# Nanobody mutations at the interface with a response regulatory domain

The starting design is a 121-residue nanobody (VHH) that sits across helix, strand and loop residues of a response regulatory domain-containing protein from Desulfonatronum. All structures and outcomes described here are computed predictions, plausible but untested by experiment.

Target: MDQTAVVLLDDADELRQVEALLAVHRLRMLHCIQVTDLERMLASSGKCLILLNLETDGVDDSLLRRMGRTHPQAPIIGISKRTYHPELEQALRSNLRAVVARPIDEDELNLCLRGVMDV

Starting design: QVQLVESGGGLVQAGGSLRLSCAASGFTDGYYRYYWYRQAPGKEREWVAAISTLNGRTRYADSVKGRFTISRDNAKNTVYLQMNSLKPEDTAVYYCNVNDLNAAGPYESYWGQGTQVTVSA

Predicted starting complex, target first:
Amino acid sequence: MDQTAVVLLDDADELRQVEALLAVHRLRMLHCIQVTDLERMLASSGKCLILLNLETDGVDDSLLRRMGRTHPQAPIIGISKRTYHPELEQALRSNLRAVVARPIDEDELNLCLRGVMDV
Amino acid sequence: QVQLVESGGGLVQAGGSLRLSCAASGFTDGYYRYYWYRQAPGKEREWVAAISTLNGRTRYADSVKGRFTISRDNAKNTVYLQMNSLKPEDTAVYYCNVNDLNAAGPYESYWGQGTQVTVSA
């Protein structure tokens, strides 16, 4: 497994679904449920991609702009029940690659994973 | 460049039907998710329906389930919203929105200009 996926999710069924897809792509999963753990994992991770539950407490414009500054090479795939995020749209443009709508469509997530890894 | 042009809005009596169209052009090859959103005066924009060009899966807001149908004509690169059993509370400007699913570059989201739907009692 050549690359790490850092995953911020708190739903056990979704986590199992994501874990299975990441294994197909030979991605090692590092998992957390809180923003503070996310930042710590990113500080110690090399090349990675991020799966980010956009509805997690602490995920806001400030966090996402900070991640873009401190981890500009880590692409973000968002996961959300909301399909329109006007409060976050500008902060995420440089690192955000896609938002996968809930319930998670495995075909769409698989496509997004291929897109961020293909570079 | 990407362009979305909505049409098909108008004035209709409650219980009536309208079909909205969103003609899309300027996309590169790949997969996209289309949305219909609506915005009533004094309210926030809300999503109504979605369709994925990857697998054809559709989703609907609870307030429109069973009354509205989203569909796509690949040959015309056009997305439709068939609106049946219209109610006065469906009165809004309806917007087409499209989002890139390929994740090969920065996240991109495009909006049309909107089309007015007015449902009279």
């Amino acid at each position: 497994m050549d690359q790490t996926a850092v995953v911020l999710l708190d739903d056990a069924d979704e986590l199992r679904q994501v874990e299975a897809l990441l294994a197909v792509h030979r991605l090692r999963m590092l998992h957390c449920i809180q923003v503070t753990d996310l930042e710590r994992m990113l500080a110690s991770s090399g090349k990675c991609l991020i799966l980010l539950n956009l509805e997690t407490d602490g995920v806001d414009d400030s966090l996402l702009r900070r991640m873009g500054r401190t981890h500009p090479q880590a692409p973000i795939i968002g996961i959300s029940k909301r399909t329109y995020h006007p409060e976050l749209e500008q902060a995420l443009r440089s690192n955000l690659r896609a938002v996968v709508a809930r319930p998670i469509d495995e075909d769409e997530l698989n496509l997004c994973l291929r897109g961020v890894m293909d570079v | 460049q990407v362009q979305l042009v909505e049409s098909g809005g108008g004035l209709v009596q409650a219980g009536g039907s309208l079909r909205l169209s969103c003609a899309a052009s300027g996309f590169t090859d790949g997969y996209y998710r289309y949305y219909w959103y609506r915005q009533a005066p004094g309210k926030e924009r809300e999503w109504v329906a979605a369709i994925s060009t990857l697998n054809g899966r559709t989703r609907y807001a609870d307030s429109v389930k069973g009354r509205f149908t989203i569909s796509r004509d690949n040959a015309k690169n056009t997305v439709y919203l068939q609106m049946n059993s219209l109610k006065p509370e469906d009165t809004a400007v309806y917007y087409c929105n499209v989002n890139d699913l390929n994740a090969a570059g920065p996240y991109e989201s495009y909006w049309g200009q909107g089309t007015q739907v007015t449902v009279s009692a």

Numbering is sequential along each chain, not by an antibody scheme. Residues belong to the binder unless marked as the target's.

CDR1 and CDR2 meet an acidic patch, where Arg33 forms a salt bridge with target Glu108 and Arg57 with target Asp105. Beside it, Tyr31 and Leu54 cover target Leu111. In CDR3, Ala103 and Tyr107 hold the stretch around target Arg97, while framework residues Tyr37, Arg45 and Trp111 surround target Tyr84. Each variant is made from, and compared with, the best design so far.

## Ser52 to Ala, Arg59 to Thr, Asn102 to Leu

This variant is a much poorer predicted binder. In CDR2, Ala52 lacks the hydroxyl that bonded to target Glu108, and Thr59 loses arginine's hydrogen bond to the backbone of target Pro103. Leu102 in CDR3 settles against target Leu111, but Leu54 stops packing there. The exchange probably does little to repay the lost polar contacts.

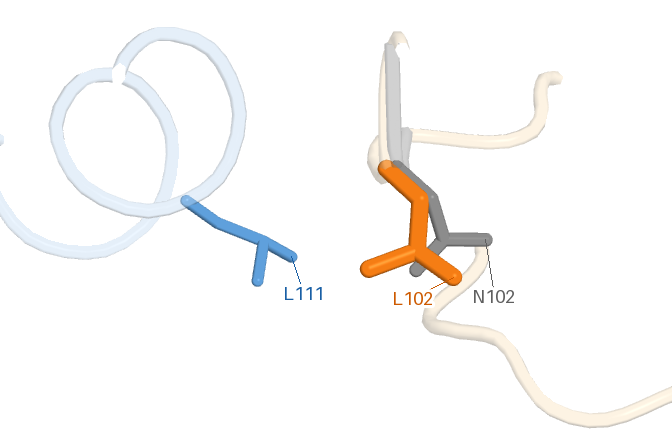
Asn102 to Leu beside target Leu111, with the old side chain gray, the new one orange and the target blue. The close-ups each come from a single predicted structure, whose polar contacts are dashed; a bond that most other predictions lack is treated as absent in the text.

## Tyr31 to Gly, Ala103 to Asn

Predicted binding is much weaker. Gly31 removes the CDR1 ring that covered target Leu111. Ala103 made a backbone hydrogen bond to target Arg97 and rested against target Cys112, whereas Asn103 only grazes the arginine. Either loss could account for the decline.

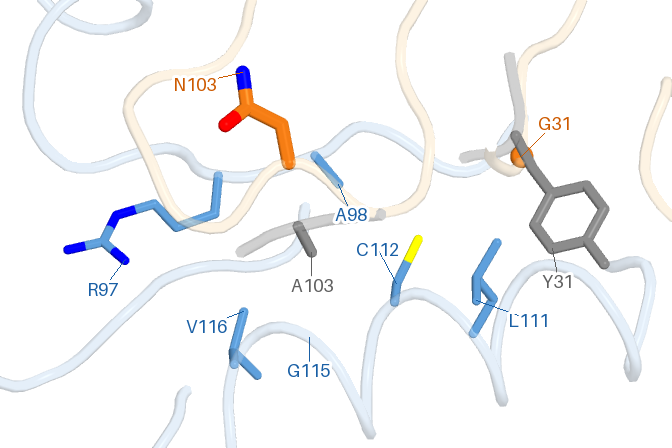
Ala103 to Asn and Tyr31 to Gly, with target Arg97, Leu111 and Cys112.

## Arg57 to Tyr, Asp100 to Leu, Tyr107 to Glu

These mutations give a far poorer predicted binder, with no reliable placement on the target. Tyr57 cannot reproduce the salt bridge to target Asp105, and Glu107 substitutes a charge for the ring lying along target residues Leu96 through Val99. Both are plausible causes; Asp100 in CDR3 had only marginal contact.

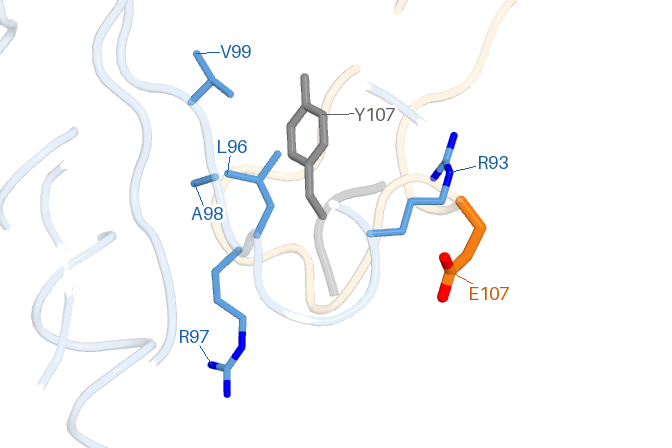
Tyr107 to Glu, overlaid on the earlier pose, with target Leu96 through Val99.

## Ala103 to Val, Gly105 to Val, Pro106 to Val

Predicted binding weakens sharply, and the pose is uncertain. The original CDR3 residues all lie near target Arg97, although only Ala103 engages it closely. Branched valines may crowd the loop or alter a turn shaped by glycine and proline.

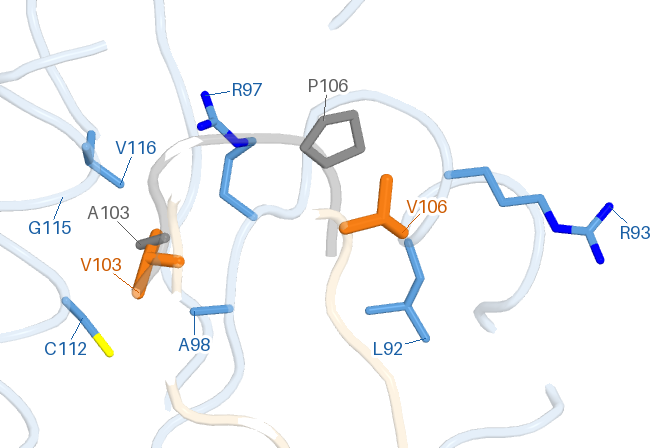
Ala103 to Val and Pro106 to Val, with target Arg93, Arg97 and Cys112.

## Arg59 to Phe, Asp100 to Met, Leu101 to Ser

The result is a much poorer predicted binder. Phe59 still rests on target Pro103 but cannot hydrogen-bond to its backbone. In CDR3, Ser101 gives up leucine's packing against target Glu108, and Met100 finds no lasting partner. Tyr107 also trades packing on target Leu96 for target Leu92, so the cost may be spread across both loops.

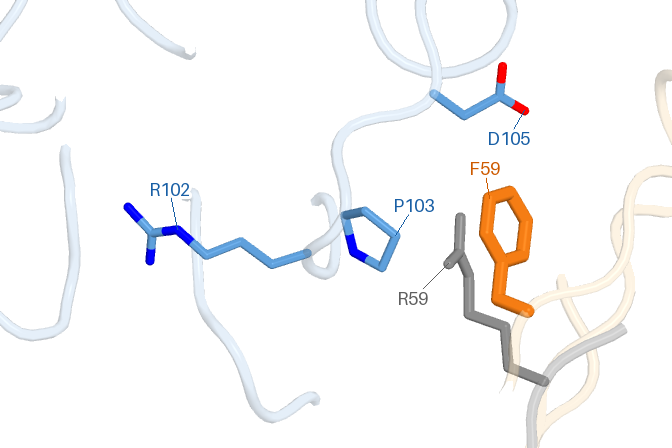
Arg59 to Phe, with target Arg102, Pro103 and Asp105.

## Pro106 to Tyr, Tyr107 to Phe, Ser109 to Asp

Predicted binding is far weaker, and no dependable pose emerges. Pro106 and Ser109 only skimmed the target, so their contacts explain little. Asp109 might be repelled by nearby target Glu89, but this cannot be separated from losing the proline or the Tyr107 hydroxyl.

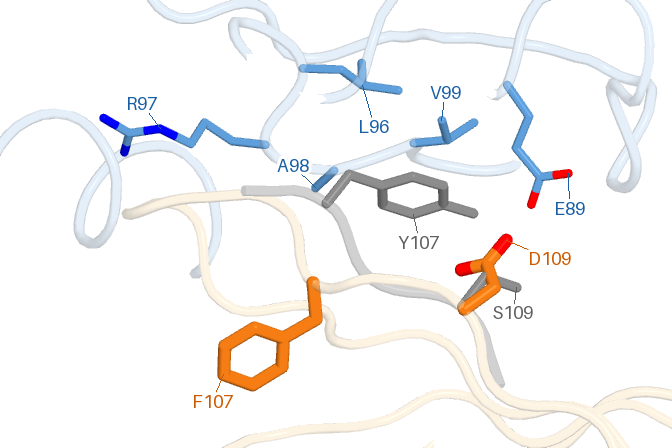
Tyr107 to Phe and Ser109 to Asp, overlaid on the earlier pose, with target Glu89 and Arg97.

## Leu54 to Gly, Pro106 to Val, Ser109 to Phe

This combination is a much poorer predicted binder whose position is unresolved. Gly54 removes the CDR2 side chain that spanned target Asp107, Glu108 and Leu111, probably leaving that helix less covered. The peripheral CDR3 mutations may also disturb their loop.

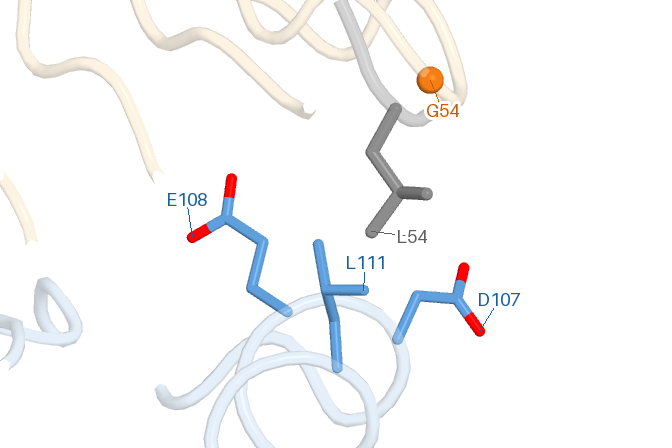
Leu54 to Gly, overlaid on the earlier pose, with target Asp107, Glu108 and Leu111.

## Asn102 to Trp, Gly105 to Leu, Glu108 to Tyr

Much weaker predicted binding follows. Trp102 covers target Leu111 and Gly115, which asparagine hardly reached, while Leu105 and Tyr108 add little. Meanwhile Leu54 loses its packing on target Leu111, and Tyr107 its backbone hydrogen bond with target Leu96. The added CDR3 bulk appears to displace existing contacts.

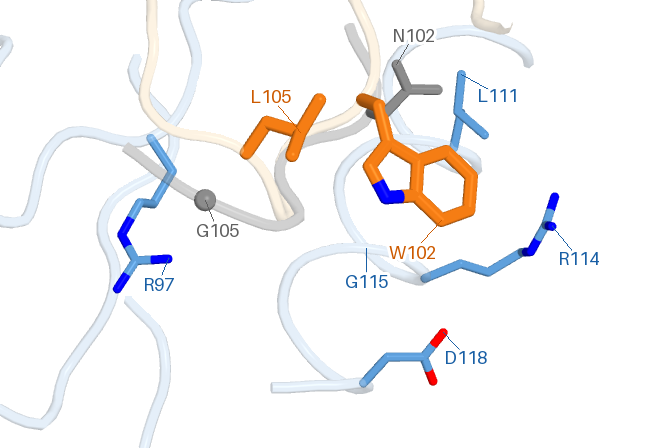
Asn102 to Trp and Gly105 to Leu, with target Arg97, Leu111 and Gly115.

## Asp100 to Ser, Ala103 to Gly

Predicted binding is essentially unchanged, and the starting design remains the best design so far. Position 100 has little contact with either side chain. Gly103 loses alanine's packing but keeps the backbone hydrogen bond to target Arg97, suggesting that this bond matters more than the methyl group in this pose.

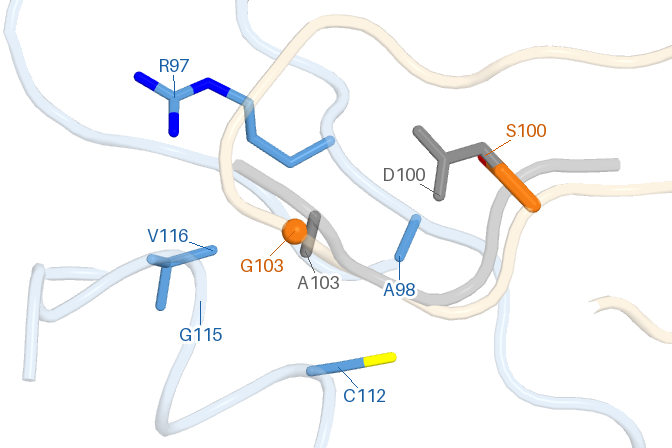
Ala103 to Gly and Asp100 to Ser, with target Arg97, Ala98 and Cys112.

## Tyr31 to Phe, Arg33 to Lys

This variant is a better predicted binder and becomes the best design so far. Phe31 covers target Leu111 without needing a hydroxyl. Lys33 keeps the salt bridge to target Glu108 and also packs against it, and Tyr107 gains contact with target Leu92. The CDR1 pair seems to refine the fit while preserving ring and charge, though neither mutation is tested alone.

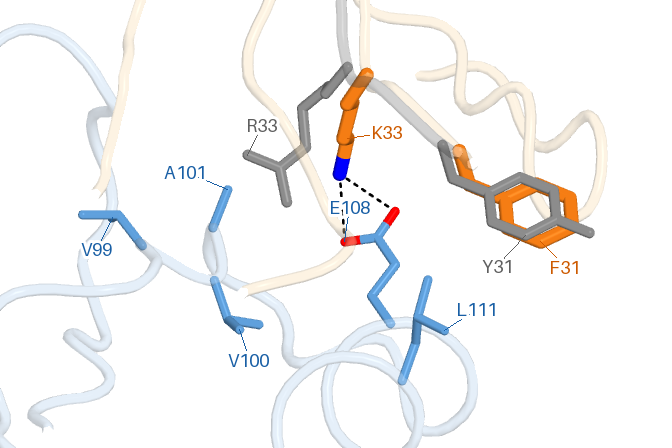
Arg33 to Lys and Tyr31 to Phe, with target Glu108 and Leu111.

## Leu54 to Arg, Tyr107 to Trp

Predicted binding becomes far weaker, and the nanobody cannot be placed with confidence. Although Leu54 borders acidic residues, it also covers target Leu111, which arginine may suit poorly. The larger Trp107 ring may not fit where tyrosine lay against target Leu92 and Leu96 through Val99.

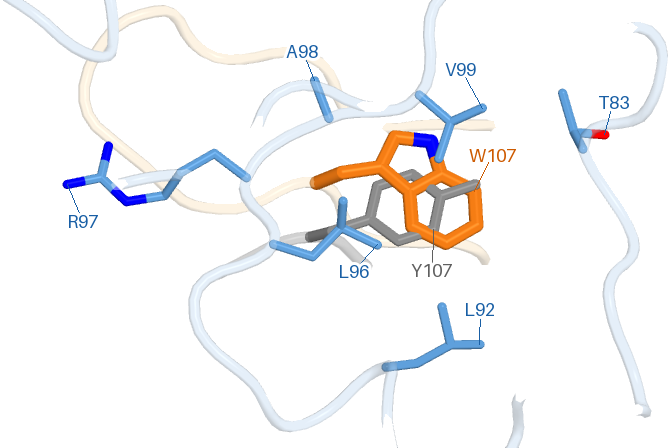
Tyr107 to Trp, overlaid on the earlier pose, with target Leu92, Leu96 and Arg97.

## Lys33 to Arg, Ala103 to Gly

The pair makes a poorer predicted binder. Arg33 keeps the salt bridge and reaches target Ala101 and the backbone of target Val99, but loses lysine's packing on target Glu108. Gly103 this time loses the hydrogen bond to target Arg97, and Tyr107 leaves target Leu92. Glycine was tolerated earlier, so the cost may come from reverting Lys33 or from glycine behaving differently here.

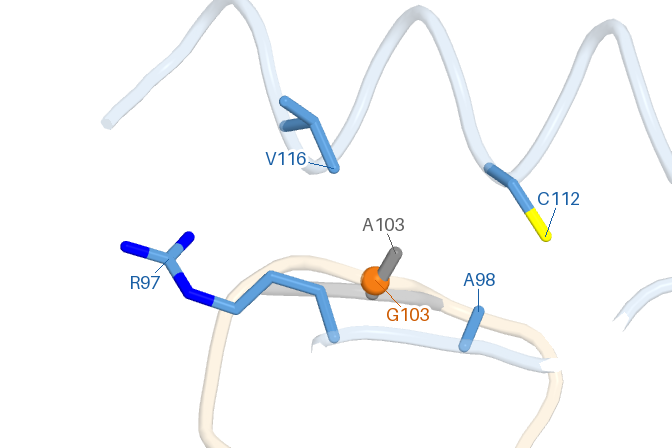
Ala103 to Gly, with target Arg97, Ala98, Cys112 and Val116.

## Ser52 to Ala, Pro106 to Ile

Predicted binding is much weaker, with no trustworthy pose. Ala52 again removes the hydroxyl that bonded to target Glu108. Pro106 only brushed target Leu96 and Arg97, so any effect of isoleucine may come through bulk or loop shape.

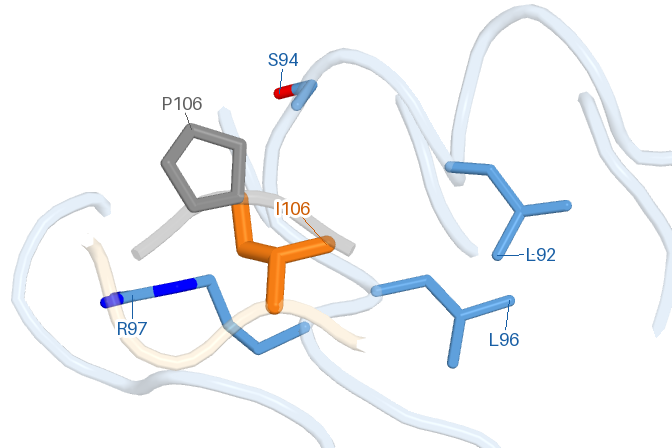
Pro106 to Ile, with target Leu92, Ser94, Leu96 and Arg97.

## Asn97 to Gly, Asn102 to Tyr, Tyr107 to Phe

Together these CDR3 mutations yield a far poorer predicted binder. Tyr102 gains packing on target Leu111, Arg114 and Gly115 and a hydrogen bond to target Asp118, while Phe107 keeps most of tyrosine's contacts. However, target Thr83 loses its hydrogen bonds from Asn97 and Tyr37. Those losses may outweigh the gains, which also include a hydrogen bond from Arg45 to target Tyr84.

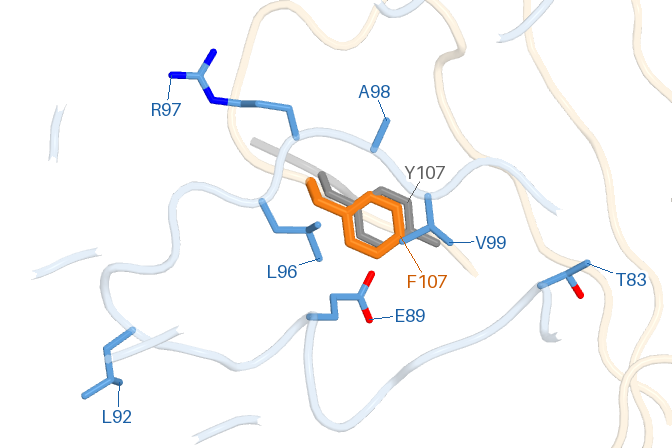
Tyr107 to Phe, with target Thr83, Leu92 and Leu96 through Val99.

## Asn99 to Asp, Pro106 to Asp, Tyr107 to Phe

Predicted binding is stronger, and these CDR3 mutations join Phe31 and Lys33 in the best design so far. The pose shifts. Phe107 gives up the backbone bond with target Leu96, stays against target Arg97 and Ala98, and now reaches target Cys112, Gly115 and Val116. Asp99 loses asparagine's contact with target Thr83, and Asp106 only skims target Arg97.

Elsewhere, Tyr32 moves onto target Glu108 and Leu111, and Trp47 onto target Thr83. Phe31 leaves target Leu111, Leu101 leaves target Glu108, and Arg57 loses a salt bridge to target Asp107. The largely nonpolar site plausibly suits a ring without a hydroxyl. Yet Phe107 also appeared in two much poorer predicted binders, so its benefit probably depends on the accompanying mutations.

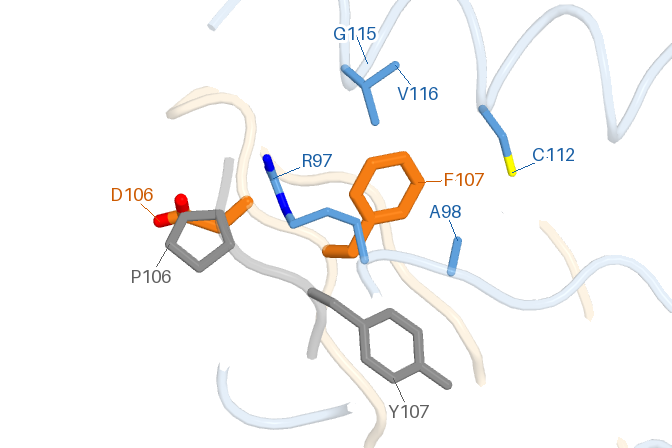
Tyr107 to Phe and Pro106 to Asp, with the old binder overlaid on the new pose, beside target Arg97, Cys112 and Val116.

## Tyr32 to Asp, Phe107 to Ile

This is a much poorer predicted binder, without a well-defined pose. In CDR1, Asp32 replaces the ring on target Glu108 and Leu111 with a charge that the glutamate would likely repel. Ile107 remains hydrophobic but may not span the site between target Arg97 and Val116 as phenylalanine does.

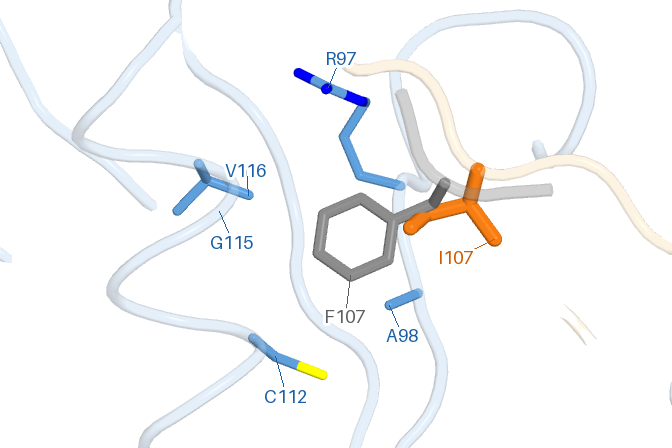
Phe107 to Ile, overlaid on the earlier pose, with target Arg97, Cys112 and Val116.

## Ser52 to Leu, Leu54 to Val, Phe107 to Tyr

Predicted binding is far weaker. Leu52 packs against target Asp105 and Glu108, where serine had little contact after the shift, and the shorter Val54 no longer reaches that glutamate. Tyr107 lies on target Leu92 and Arg97, away from the nonpolar site, while Tyr35 loses its packing and Tyr37 a hydrogen bond at target Thr83. A hydroxyl may suit that site poorly, and leucine may suit the acids poorly, but neither effect is isolated.

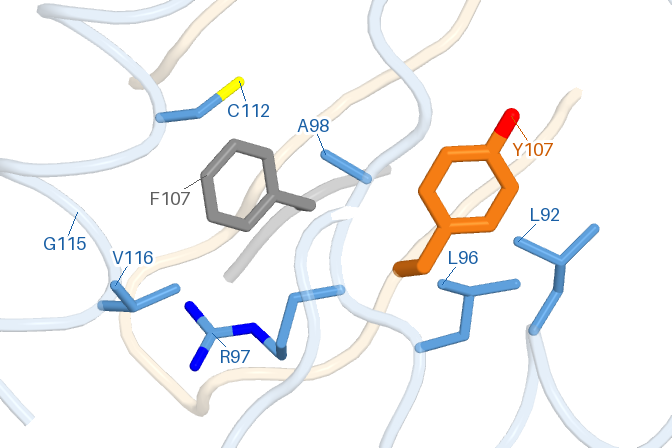
Phe107 to Tyr, with target Leu92, Arg97, Cys112 and Val116.

## The resulting design and what the target favors

The best design overall carries Tyr31 to Phe, Arg33 to Lys, Asn99 to Asp, Pro106 to Asp and Tyr107 to Phe. It is a far better predicted binder than the start, and its interface is modelled with confidence.

Final design: QVQLVESGGGLVQAGGSLRLSCAASGFTDGFYKYYWYRQAPGKEREWVAAISTLNGRTRYADSVKGRFTISRDNAKNTVYLQMNSLKPEDTAVYYCNVDDLNAAGDFESYWGQGTQVTVSA

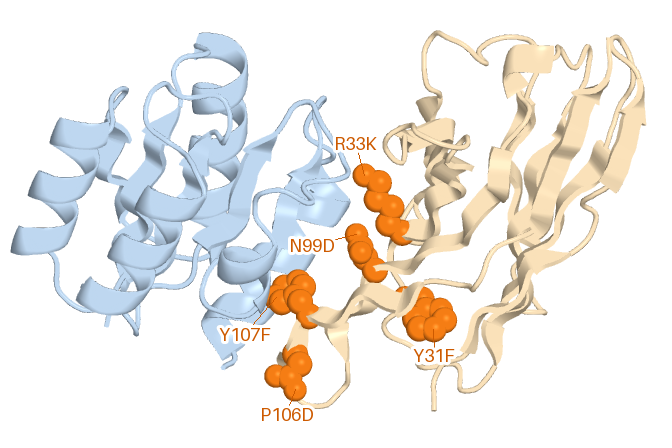
The final complex, with the target pale blue, the binder pale orange and side chains that differ from the start as orange spheres.

At the target's acidic patch, the predictions favor positive and polar partners: Lys33 for target Glu108, Arg57 for target Asp105, and Asn55 for target Asp105 and Asp107. Nearby, they favor aromatic or aliphatic cover for target Leu111, supplied by Tyr32, Leu54 and Leu101, with Arg59 lying against target Pro103.

In CDR3, the favored arrangement places Phe107, in a loop carrying Asp99 and Asp106, against target Ala98, Cys112, Gly115 and Val116, while the Gly105 backbone bonds to target Arg97. Target Thr83 and Tyr84 are held by a largely aromatic face of Tyr35, Tyr37, Arg45, Trp47 and Trp111, with Tyr37 supplying hydrogen bonds.

The predictions disfavor combinations that replace Ser52 or Leu54, enlarge positions 102, 103 or 105, or give up hydrogen bonding between Tyr37 and target Thr83, even when new contacts form elsewhere. Because the mutations came in groups, these cautions apply most securely to the combinations tried.